Interviewer: Which surface of the target does this antibody Fv cover?

Designer: The target is a DUF1488 domain-containing protein from Hyphomicrobiales. The Fv covers its C-terminal end and neighbouring helices, loops and strands, a mix of hydrophobic and charged side chains. All structures and binding effects here are computed predictions, not laboratory measurements.

Interviewer: The target sequence is: MSLSFPNRSRSYDASTNRIRFIGHDGMFEVPFLVDADVFPGASTEAAYLAAFDAGRDVIQRAAAKAYGYTRRRLYILTASDFR

The starting Fv, numbered sequentially along each chain, is: VH: EVQLVESGGGLVQPGGSLRLSCAASGFTFSNAVMNWVRQAPGKGLEWVGEIDTKSYDYTTHYAESVKGRFTISRDDSKNSLYLQMNSLKTEDTAVYYCARLRLGISFSPTASLTFDPWGQGTTVTVSS VL: DIVMTQTPLSLSVTPGQPASISCKSSQSDVGGHLRSNLNWVLQKPGQSPQRLIYEASKRASGVPDRFSGSGSGTDFTLKISRVEAEDVGVYYCMQFASLPTFGQGTKLEIK

In silico complex, binder last:
């Protein structure tokens, strides 16, 4: 796998209840979304982002697994990606 | 509050069909992997199947005991999960629960999964 | 499929006494994947199942500290240090390391 995450930015989208973050496959940016409800106990933007930051390594591994599994135009991670 | 409420249970003859529903509220249903679990009278819990989200083309998986007879579907616009049961047998008599697959609190090297919440159940009786 | 085998299938316990329930998997725990996805649920009489332990040893919210989970490899244990009347019900282990499967259940009774 060549996917890496040097860009540590992330943002919460309340309209979809997802957190957006960015991976890199060489020169190419690969956008990812993750369901904020994956993170139990969080209900505010600040809490969702704190949970994301705490779980960044696990989330990045799930993203890399999804990316290596199949080609998609958009990666939206759910609980099934954390199997 | 996160809730799952099953409905559609009833009495049906062997070989018949029945459709169960699970109404979801309090979370973004379209983002969630959903499951059916059943419990025959006086018996333990048995996983029935799961359905993934639109990003995974709503792919489904089933226990061997129900493959080819049961179909899980969902309508994200109605926050609803469905179980279509065909060719019913007496051994399908059970309470049927829906459950949401979720990540646990831990962020260990391998992810921690659980069902949270469980619904209250709906009873299916298959009897002559 | 991973088969989860519980022992005993029933327990009758005097209030205040300890209880111990064993759950054994048919497959080895590769890299801790089974342990990470090993859950215990409790079904009280007339109720739907409720979450008790996740990740083999972590208590769900609201679960008293008299409940503890442990285990590794193929062998997992749920312990209740002092059984109370409200603990009556059926305890299931289950796993999410592959397609979900449950143990047969252990019925806990007071007497």
């Amino acid at each position: 796998m060549s996917l890496s995450f040097p860009n540590r930015s992330r943002s919460y989208d309340a309209s979809t209840n997802r957190i957006r973050f960015i991976g890199h496959d060489g020169m190419f940016e690969v956008p990812f979304l993750v369901d904020a409800d994956v993170f139990p106990g969080a209900s505010t933007e600040a809490a969702y982002l704190a949970a994301f930051d705490a779980g960044r390594d696990v989330i990045q591994r799930a993203a890399a697994k999804a990316y290596g599994y199949t080609r998609r135009r958009l990666y939206i991670l759910t609980a099934s990606d954390f199997r | 509050e996160v809730q799952l409420v099953e409905s559609g249970g009833g009495l049906v003859q062997p070989g018949g069909s029945l459709r169960l529903s699970c109404a979801a509220s309090g979370f973004t249903f379209s983002n969630a992997v959903m499951n059916w679990v059943r419990q025959a009278p006086g018996k333990g819990l048995e996983w029935v199947g799961e359905i993934d989200t639109k990003s995974y083309d709503y792919t489904t998986h089933y226990a061997e005991s129900v493959k080819g007879r049961f179909t899980i579907s969902r309508d994200d616009s109605k926050n609803s999960l469905y179980l279509q049961m065909n060719s019913l047998k007496t051994e399908d008599t059970a309470v049927y629960y829906c459950a949401r697959l979720r990540l646990g609190i831990s962020f260990s090297p391998t992810a921690s999964l659980t069902f949270d919440p469980w619904g209250q159940g709906t009873t299916v009786t298959v009897s002559s | 499929d991973i088969v989860m085998t519980q022992t005993p299938l029933s327990l009758s316990v005097t209030p205040g006494q300890p209880a111990s329930i064993s759950c054994k998997s048919s497959q080895s725990d590769v890299g801790g994947h089974l342990r990470s996805n090993l859950n215990w649920v409790l079904q009280k009489p007339g109720q739907s199942p409720q979450r008790l332990i996740y990740e083999a040893s972590k208590r769900a919210s609201g679960v008293p500290d008299r409940f503890s989970g442990s285990g590794s490899g193929t062998d997992f244990t749920l312990k209740i240090s002092r059984v109370e009347a409200e603990d009556v019900g059926v305890y299931y282990c289950m796993q999410f390391a592959s397609l979900p499967t449950f143990g047969q259940g252990t019925k806990l009774e007071i007497k």

That Fv is the baseline until a candidate beats it. What does heavy-chain p.Leu113Asp do?

Designer: Leu113, in CDR-H3, rests against target Arg83. Computed binding goes down sharply, and no reliable pose emerges. Aspartate might seem to suit arginine, but this position probably needs nonpolar contact.

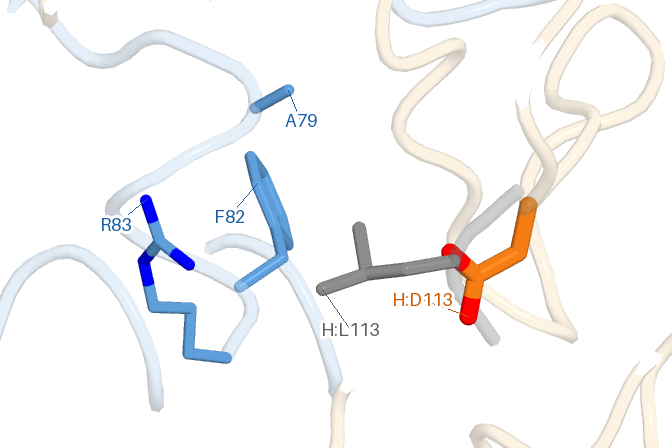
Heavy-chain p.Leu113Asp is laid onto the baseline pose, with the old side chain gray, the new one orange, and target Ala79, Phe82 and Arg83 blue. In every panel, a dashed line is a polar contact in that particular model; the text goes by what most predictions agree on, which may be fewer bonds.

Interviewer: What about heavy-chain p.Tyr56Leu/p.Arg102Gln?

Designer: Tyr56, in CDR-H2, touches and hydrogen-bonds to target Asp81. Arg102, in CDR-H3, bonds to the target's Asp37 backbone and leans on its Pro40. The candidate comes out far behind in the prediction. Its placement is uncertain, though lost hydrogen bonds are a plausible cause.

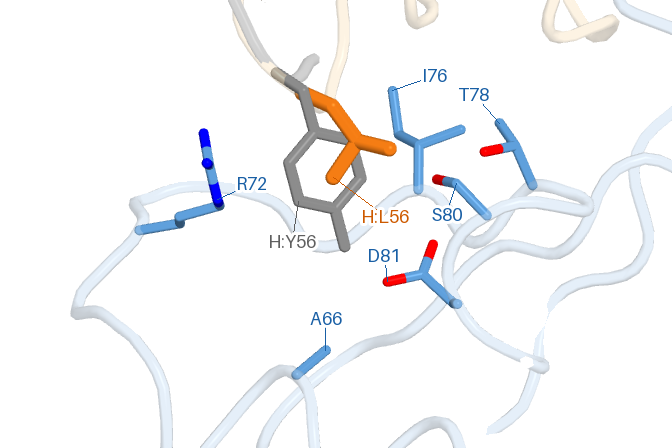
Heavy-chain p.Tyr56Leu is overlaid on the baseline pose near target Thr78 and Asp81.

Interviewer: And heavy-chain p.Glu50Asp/p.Arg102Asn?

Designer: Glu50, in CDR-H2, forms a salt bridge with target Arg83, while Arg102 meets target Asp37 and Pro40. The pair is expected to hurt badly. There is no dependable pose, but both replacements are shorter and may not reach their partners.

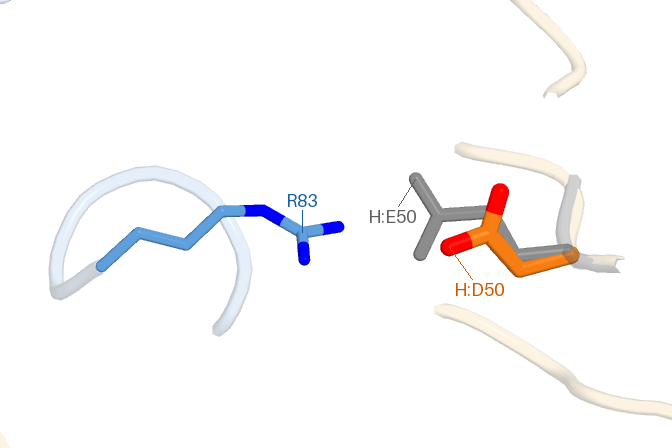
Heavy-chain p.Glu50Asp appears on the baseline pose with target Arg83.

Interviewer: How does heavy-chain p.Asn31Met/p.Ser55Arg fare?

Designer: Asn31, in CDR-H1, hydrogen-bonds to target Asp35, and Ser55, in CDR-H2, grazes target Arg72. The edits are predicted to destabilize the complex greatly, leaving its geometry unclear. Methionine is a poor hydrogen-bond partner, and the new arginine may repel target Arg72.

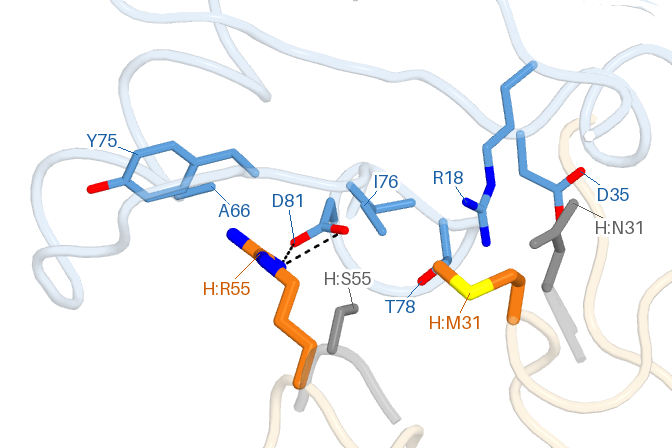
Heavy-chain p.Asn31Met/p.Ser55Arg is shown with target Arg18, Asp35, Ile76 and Asp81.

Interviewer: What happens with heavy-chain p.Ile105Met/p.Ala111Arg?

Designer: These CDR-H3 residues lie against target Pro40 and Phe82, respectively. Computed binding goes down steeply. The new contacts cannot be assigned, but a large, charged arginine may fit poorly where alanine meets an aromatic ring.

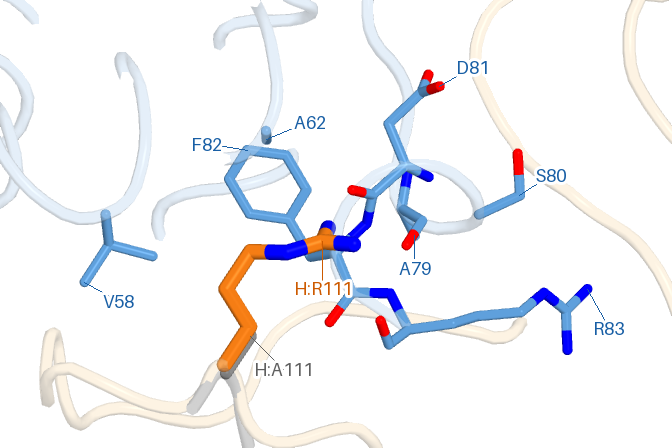
Heavy-chain p.Ala111Arg is placed on the baseline pose near target Val58 and Phe82.

Interviewer: And heavy-chain p.Phe107Ser?

Designer: Phe107, in CDR-H3, contacts target Phe39. The edit is predicted to impair binding. No clear pose results, though serine presumably gives up that aromatic contact.

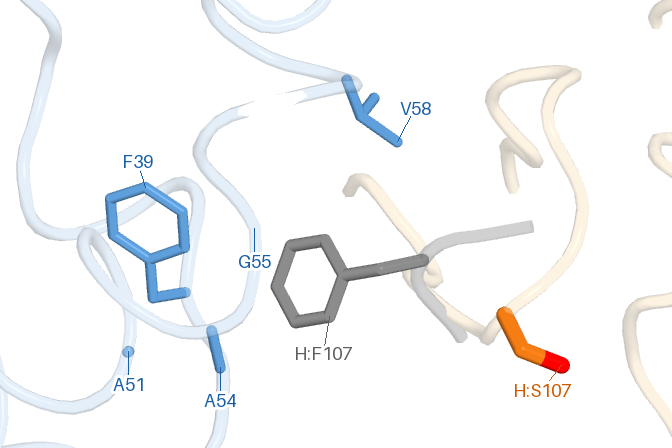
Heavy-chain p.Phe107Ser is overlaid on the baseline pose beside target Phe39 and Val58.

Interviewer: What about heavy-chain p.Phe107Arg/p.Leu113Tyr?

Designer: The original residues touch target Phe39 and Arg83, respectively. This candidate falls far behind in the prediction, without a trustworthy arrangement. Charge at the first position or bulk at the second could be responsible.

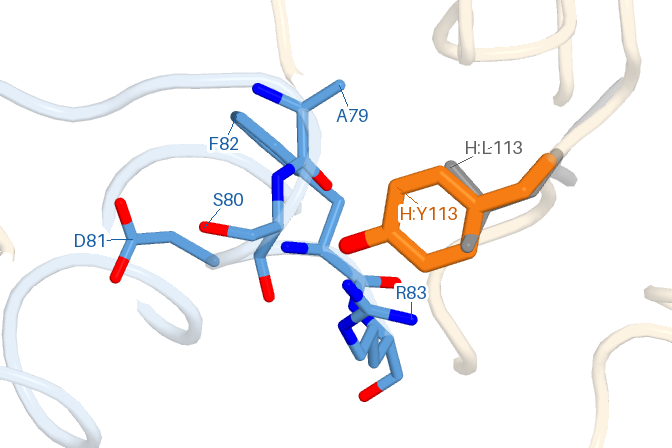
Heavy-chain p.Leu113Tyr sits on the baseline pose with target Ala79, Phe82 and Arg83.

Interviewer: What does heavy-chain p.Tyr56Lys do?

Designer: Tyr56 lies against target Asp81 and hydrogen-bonds to it. The edit is predicted to improve binding greatly, and this candidate becomes the baseline. Lysine forms a salt bridge with target Asp81 and hydrogen-bonds to target Thr78 and the Ile76 backbone. A flexible, positive side chain seems to suit that cluster of oxygens. Elsewhere, heavy-chain Asp52, Arg102 and Leu113 gain contacts with target Thr78, Phe39 and Ala79, respectively.

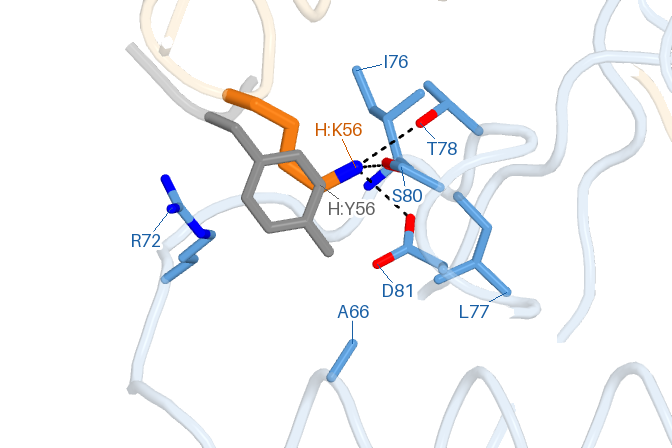
Heavy-chain p.Tyr56Lys is shown with target Ile76, Thr78 and Asp81.

Interviewer: How about heavy-chain p.Thr28Asn/p.Glu50Asn?

Designer: Thr28, in CDR-H1, hydrogen-bonds to target Asn17 and, through its backbone, to target Asp37. Glu50 pairs with target Arg83. Computed binding goes down a long way. Asn28 only brushes target Asp37, and Asn50 has no lasting partner. The lost salt bridge is a likely contributor, though the edits cannot be separated.

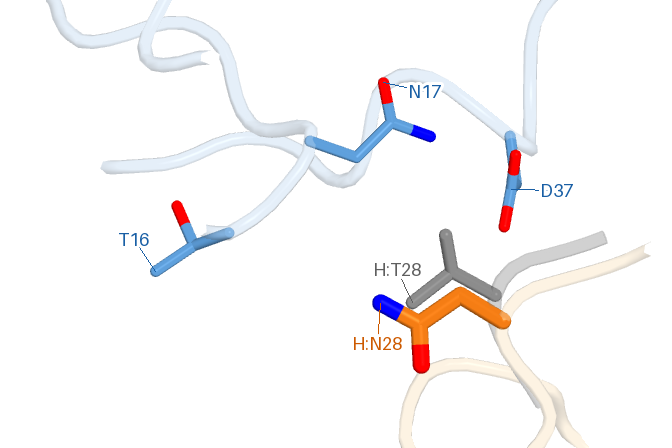
Heavy-chain p.Thr28Asn appears near target Thr16, Asn17 and Asp37.

Interviewer: And heavy-chain p.Leu103Ala/p.Gly104Ala?

Designer: In CDR-H3, Leu103 touches target Val38 and Phe82, while Gly104 hardly reaches target Pro40. The pair comes out ahead in the prediction and joins the baseline. Ala103 keeps both partners and adds target Ala79, and Ala104 settles against Pro40.

Heavy-chain Ile105 gains a backbone-to-backbone hydrogen bond with target Val38, and heavy-chain Arg100 a salt bridge with target Asp37, while heavy-chain Thr28 and Arg102 lose some contacts. Redistributing bulk may let the loop sit closer.

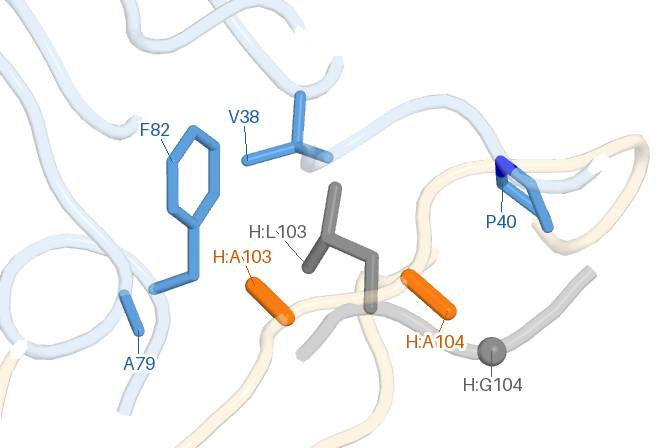
Heavy-chain p.Leu103Ala/p.Gly104Ala is shown with target Val38, Pro40, Ala79 and Phe82.

Interviewer: What does heavy-chain p.Asp57Gln change?

Designer: Asp57, in CDR-H2, forms a salt bridge with target Arg72. Computed binding stays about level, so the baseline stands. Glutamine scarcely meets Arg72, suggesting that this bridge contributes little overall.

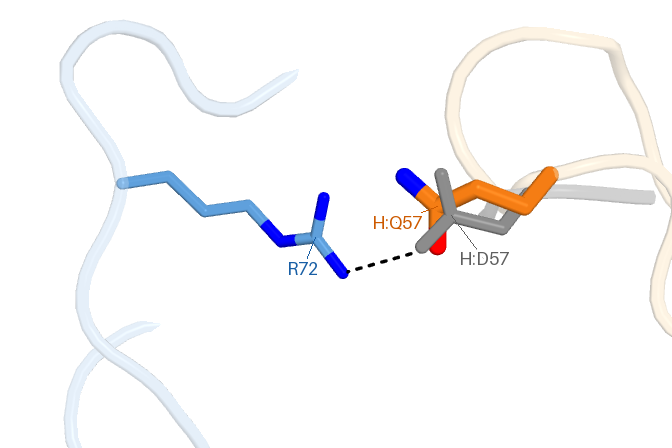
Heavy-chain p.Asp57Gln appears beside target Arg72.

Interviewer: And heavy-chain p.Ser108Gly?

Designer: Ser108, in CDR-H3, just grazes target Val58. The edit is expected to hurt. Glycine makes the same faint contact, so the contacts do not explain the result.

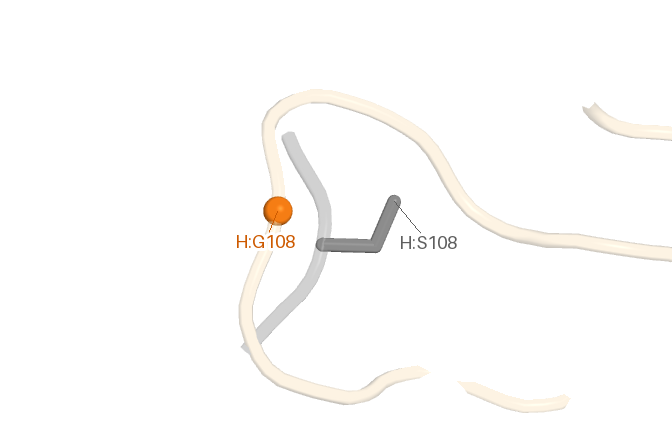
Heavy-chain p.Ser108Gly is shown with no target residue close enough to draw.

Interviewer: How does heavy-chain p.Asn31Arg/p.Pro109Gly fare?

Designer: In this baseline, Asn31 hydrogen-bonds to target Arg18, Asp35 and the Thr16 backbone. The backbone of Pro109, in CDR-H3, bonds to target Arg61. Together the edits are predicted to stabilize the complex, and both are carried forward.

Arg31 keeps the Thr16 bond and forms a salt bridge with Asp35, despite the nearby positive charge of Arg18. Gly109 skims target Ala54, Gly55 and Val58, and heavy-chain Ala111 gains contact with that valine. These changes may outweigh the lost bonds from heavy-chain Lys56 to target Ile76 and from heavy-chain Arg100 and Arg102 to target Asp37. Neither edit can take sole credit.

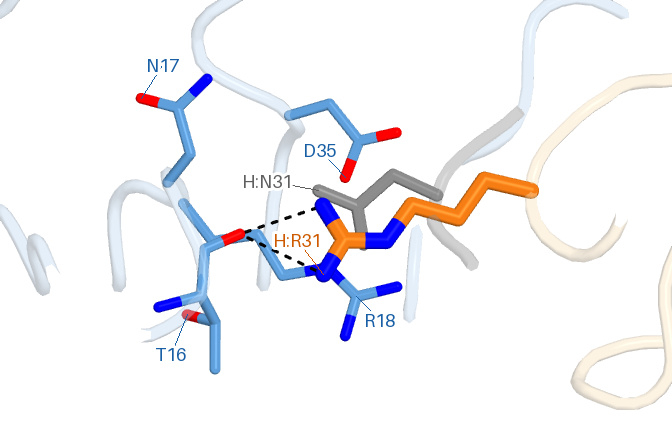
Heavy-chain p.Asn31Arg is shown with target Thr16, Arg18 and Asp35.

Interviewer: What about heavy-chain p.Arg31Leu/p.Leu113Pro?

Designer: Arg31 engages target Thr16, Arg18 and Asp35, while Leu113 now spans target Ala79, Phe82 and Arg83. The pair is predicted to impair binding severely. Leu31 touches Arg18 and Asp35 without polar bonds, and Pro113 keeps only Arg83. Lost charge pairing and reduced hydrophobic contact may both matter.

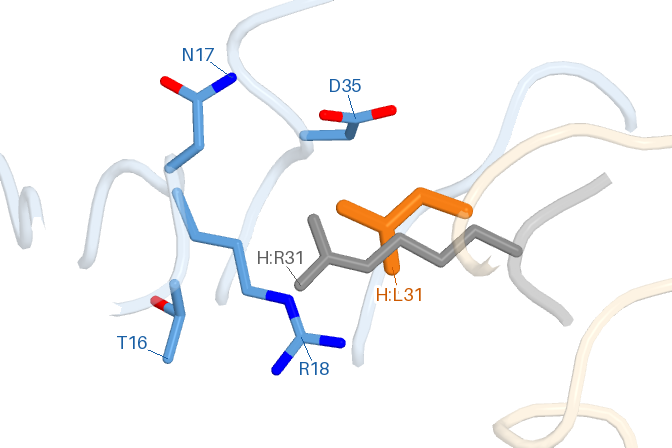
Heavy-chain p.Arg31Leu appears near target Thr16, Arg18 and Asp35.

Interviewer: And heavy-chain p.Arg31Gln/p.Gly109His?

Designer: Arg31 pairs with target Asp35, and Gly109 lightly touches the target helix around Gly55. This candidate lands far behind in the prediction. Gln31 keeps the bond to target Thr16 but cannot form the salt bridge. His109 hydrogen-bonds to target Asp57 and Arg61, yet heavy-chain Ala103 and Ala111 lose contact with target Phe82 and Val58, respectively. The new bonds apparently do not cover those losses.

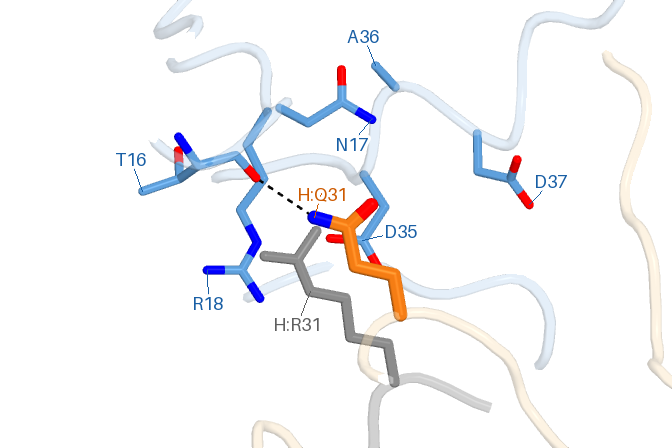
Heavy-chain p.Arg31Gln is shown with target Thr16, Arg18, Asp35 and Asp37.

Interviewer: What does light-chain p.His33Leu do?

Designer: His33, in CDR-L1, rests against target Arg83. Predicted binding is essentially unchanged, and the baseline keeps histidine. Leucine makes no consistent target contact, so this interaction looks dispensable.

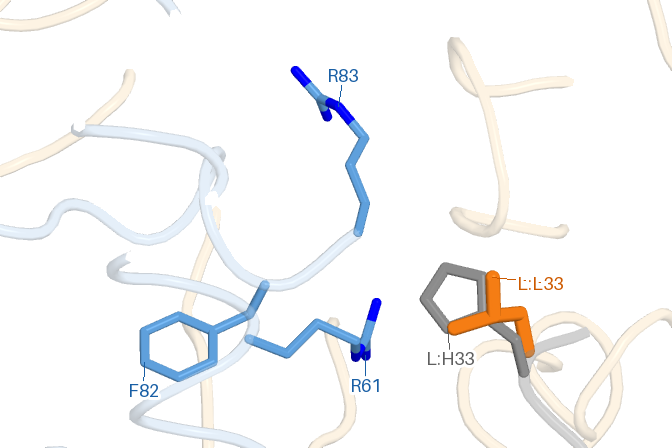
Light-chain p.His33Leu appears with target Arg61, Phe82 and Arg83.

Interviewer: How about heavy-chain p.Arg31Asn/p.Thr59Leu?

Designer: Arg31 bonds to target Thr16 and Asp35, and Thr59, in CDR-H2, touches and hydrogen-bonds to target Tyr69. Computed binding goes down. Asn31 bonds only to target Arg18, while Leu59 touches Tyr69 without a hydrogen bond. Lost polar contacts at either position could account for it.

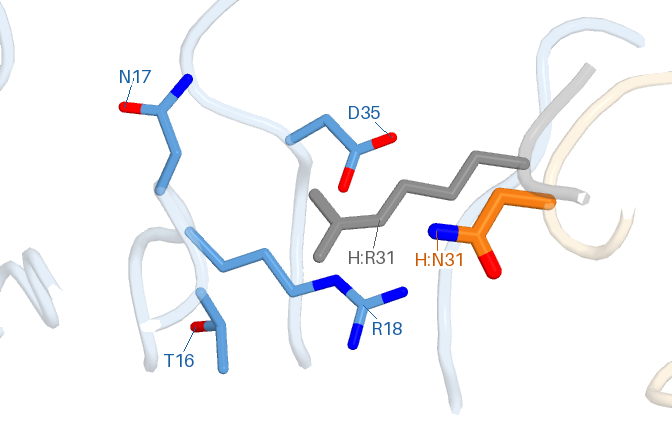
Heavy-chain p.Arg31Asn is shown near target Thr16, Arg18 and Asp35.

Interviewer: Which candidate ranks highest overall?

Designer: The one carrying heavy-chain p.Asn31Arg/p.Tyr56Lys/p.Leu103Ala/p.Gly104Ala/p.Pro109Gly. It comes out far ahead of the start in the prediction, with a confidently modelled interface.

Its sequence is: VH: EVQLVESGGGLVQPGGSLRLSCAASGFTFSRAVMNWVRQAPGKGLEWVGEIDTKSKDYTTHYAESVKGRFTISRDDSKNSLYLQMNSLKTEDTAVYYCARLRAAISFSGTASLTFDPWGQGTTVTVSS VL: DIVMTQTPLSLSVTPGQPASISCKSSQSDVGGHLRSNLNWVLQKPGQSPQRLIYEASKRASGVPDRFSGSGSGTDFTLKISRVEAEDVGVYYCMQFASLPTFGQGTKLEIK

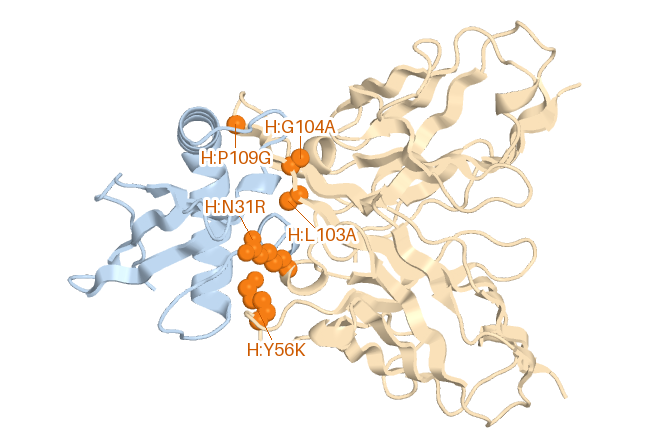
The whole final complex shows the target in pale blue and the binder in pale orange, with side chains that differ from the start as orange spheres.

Interviewer: So what does this target want from a binder?

Designer: The predictions favor complementary charges around a close hydrophobic fit. The clearest case is lysine at heavy-chain 56, facing target Thr78 and Asp81. Paired edits also point to arginine at heavy-chain 31 for target Asp35, and glutamate at heavy-chain 50 for target Arg83.

In heavy-chain CDR-H3, they favor small residues at 103, 104, 109 and 111, with Ile105 and Leu113 covering the target patch of Val38, Phe39, Val58, Ala79 and Phe82. They also favor keeping heavy-chain Phe107 and Ser108, while heavy-chain 57 and light-chain 33 each tolerate the replacement tried. They disfavor candidates that put charge or extra bulk against the hydrophobic patch, or that shorten or neutralize the partners of target Asp35 and Arg83.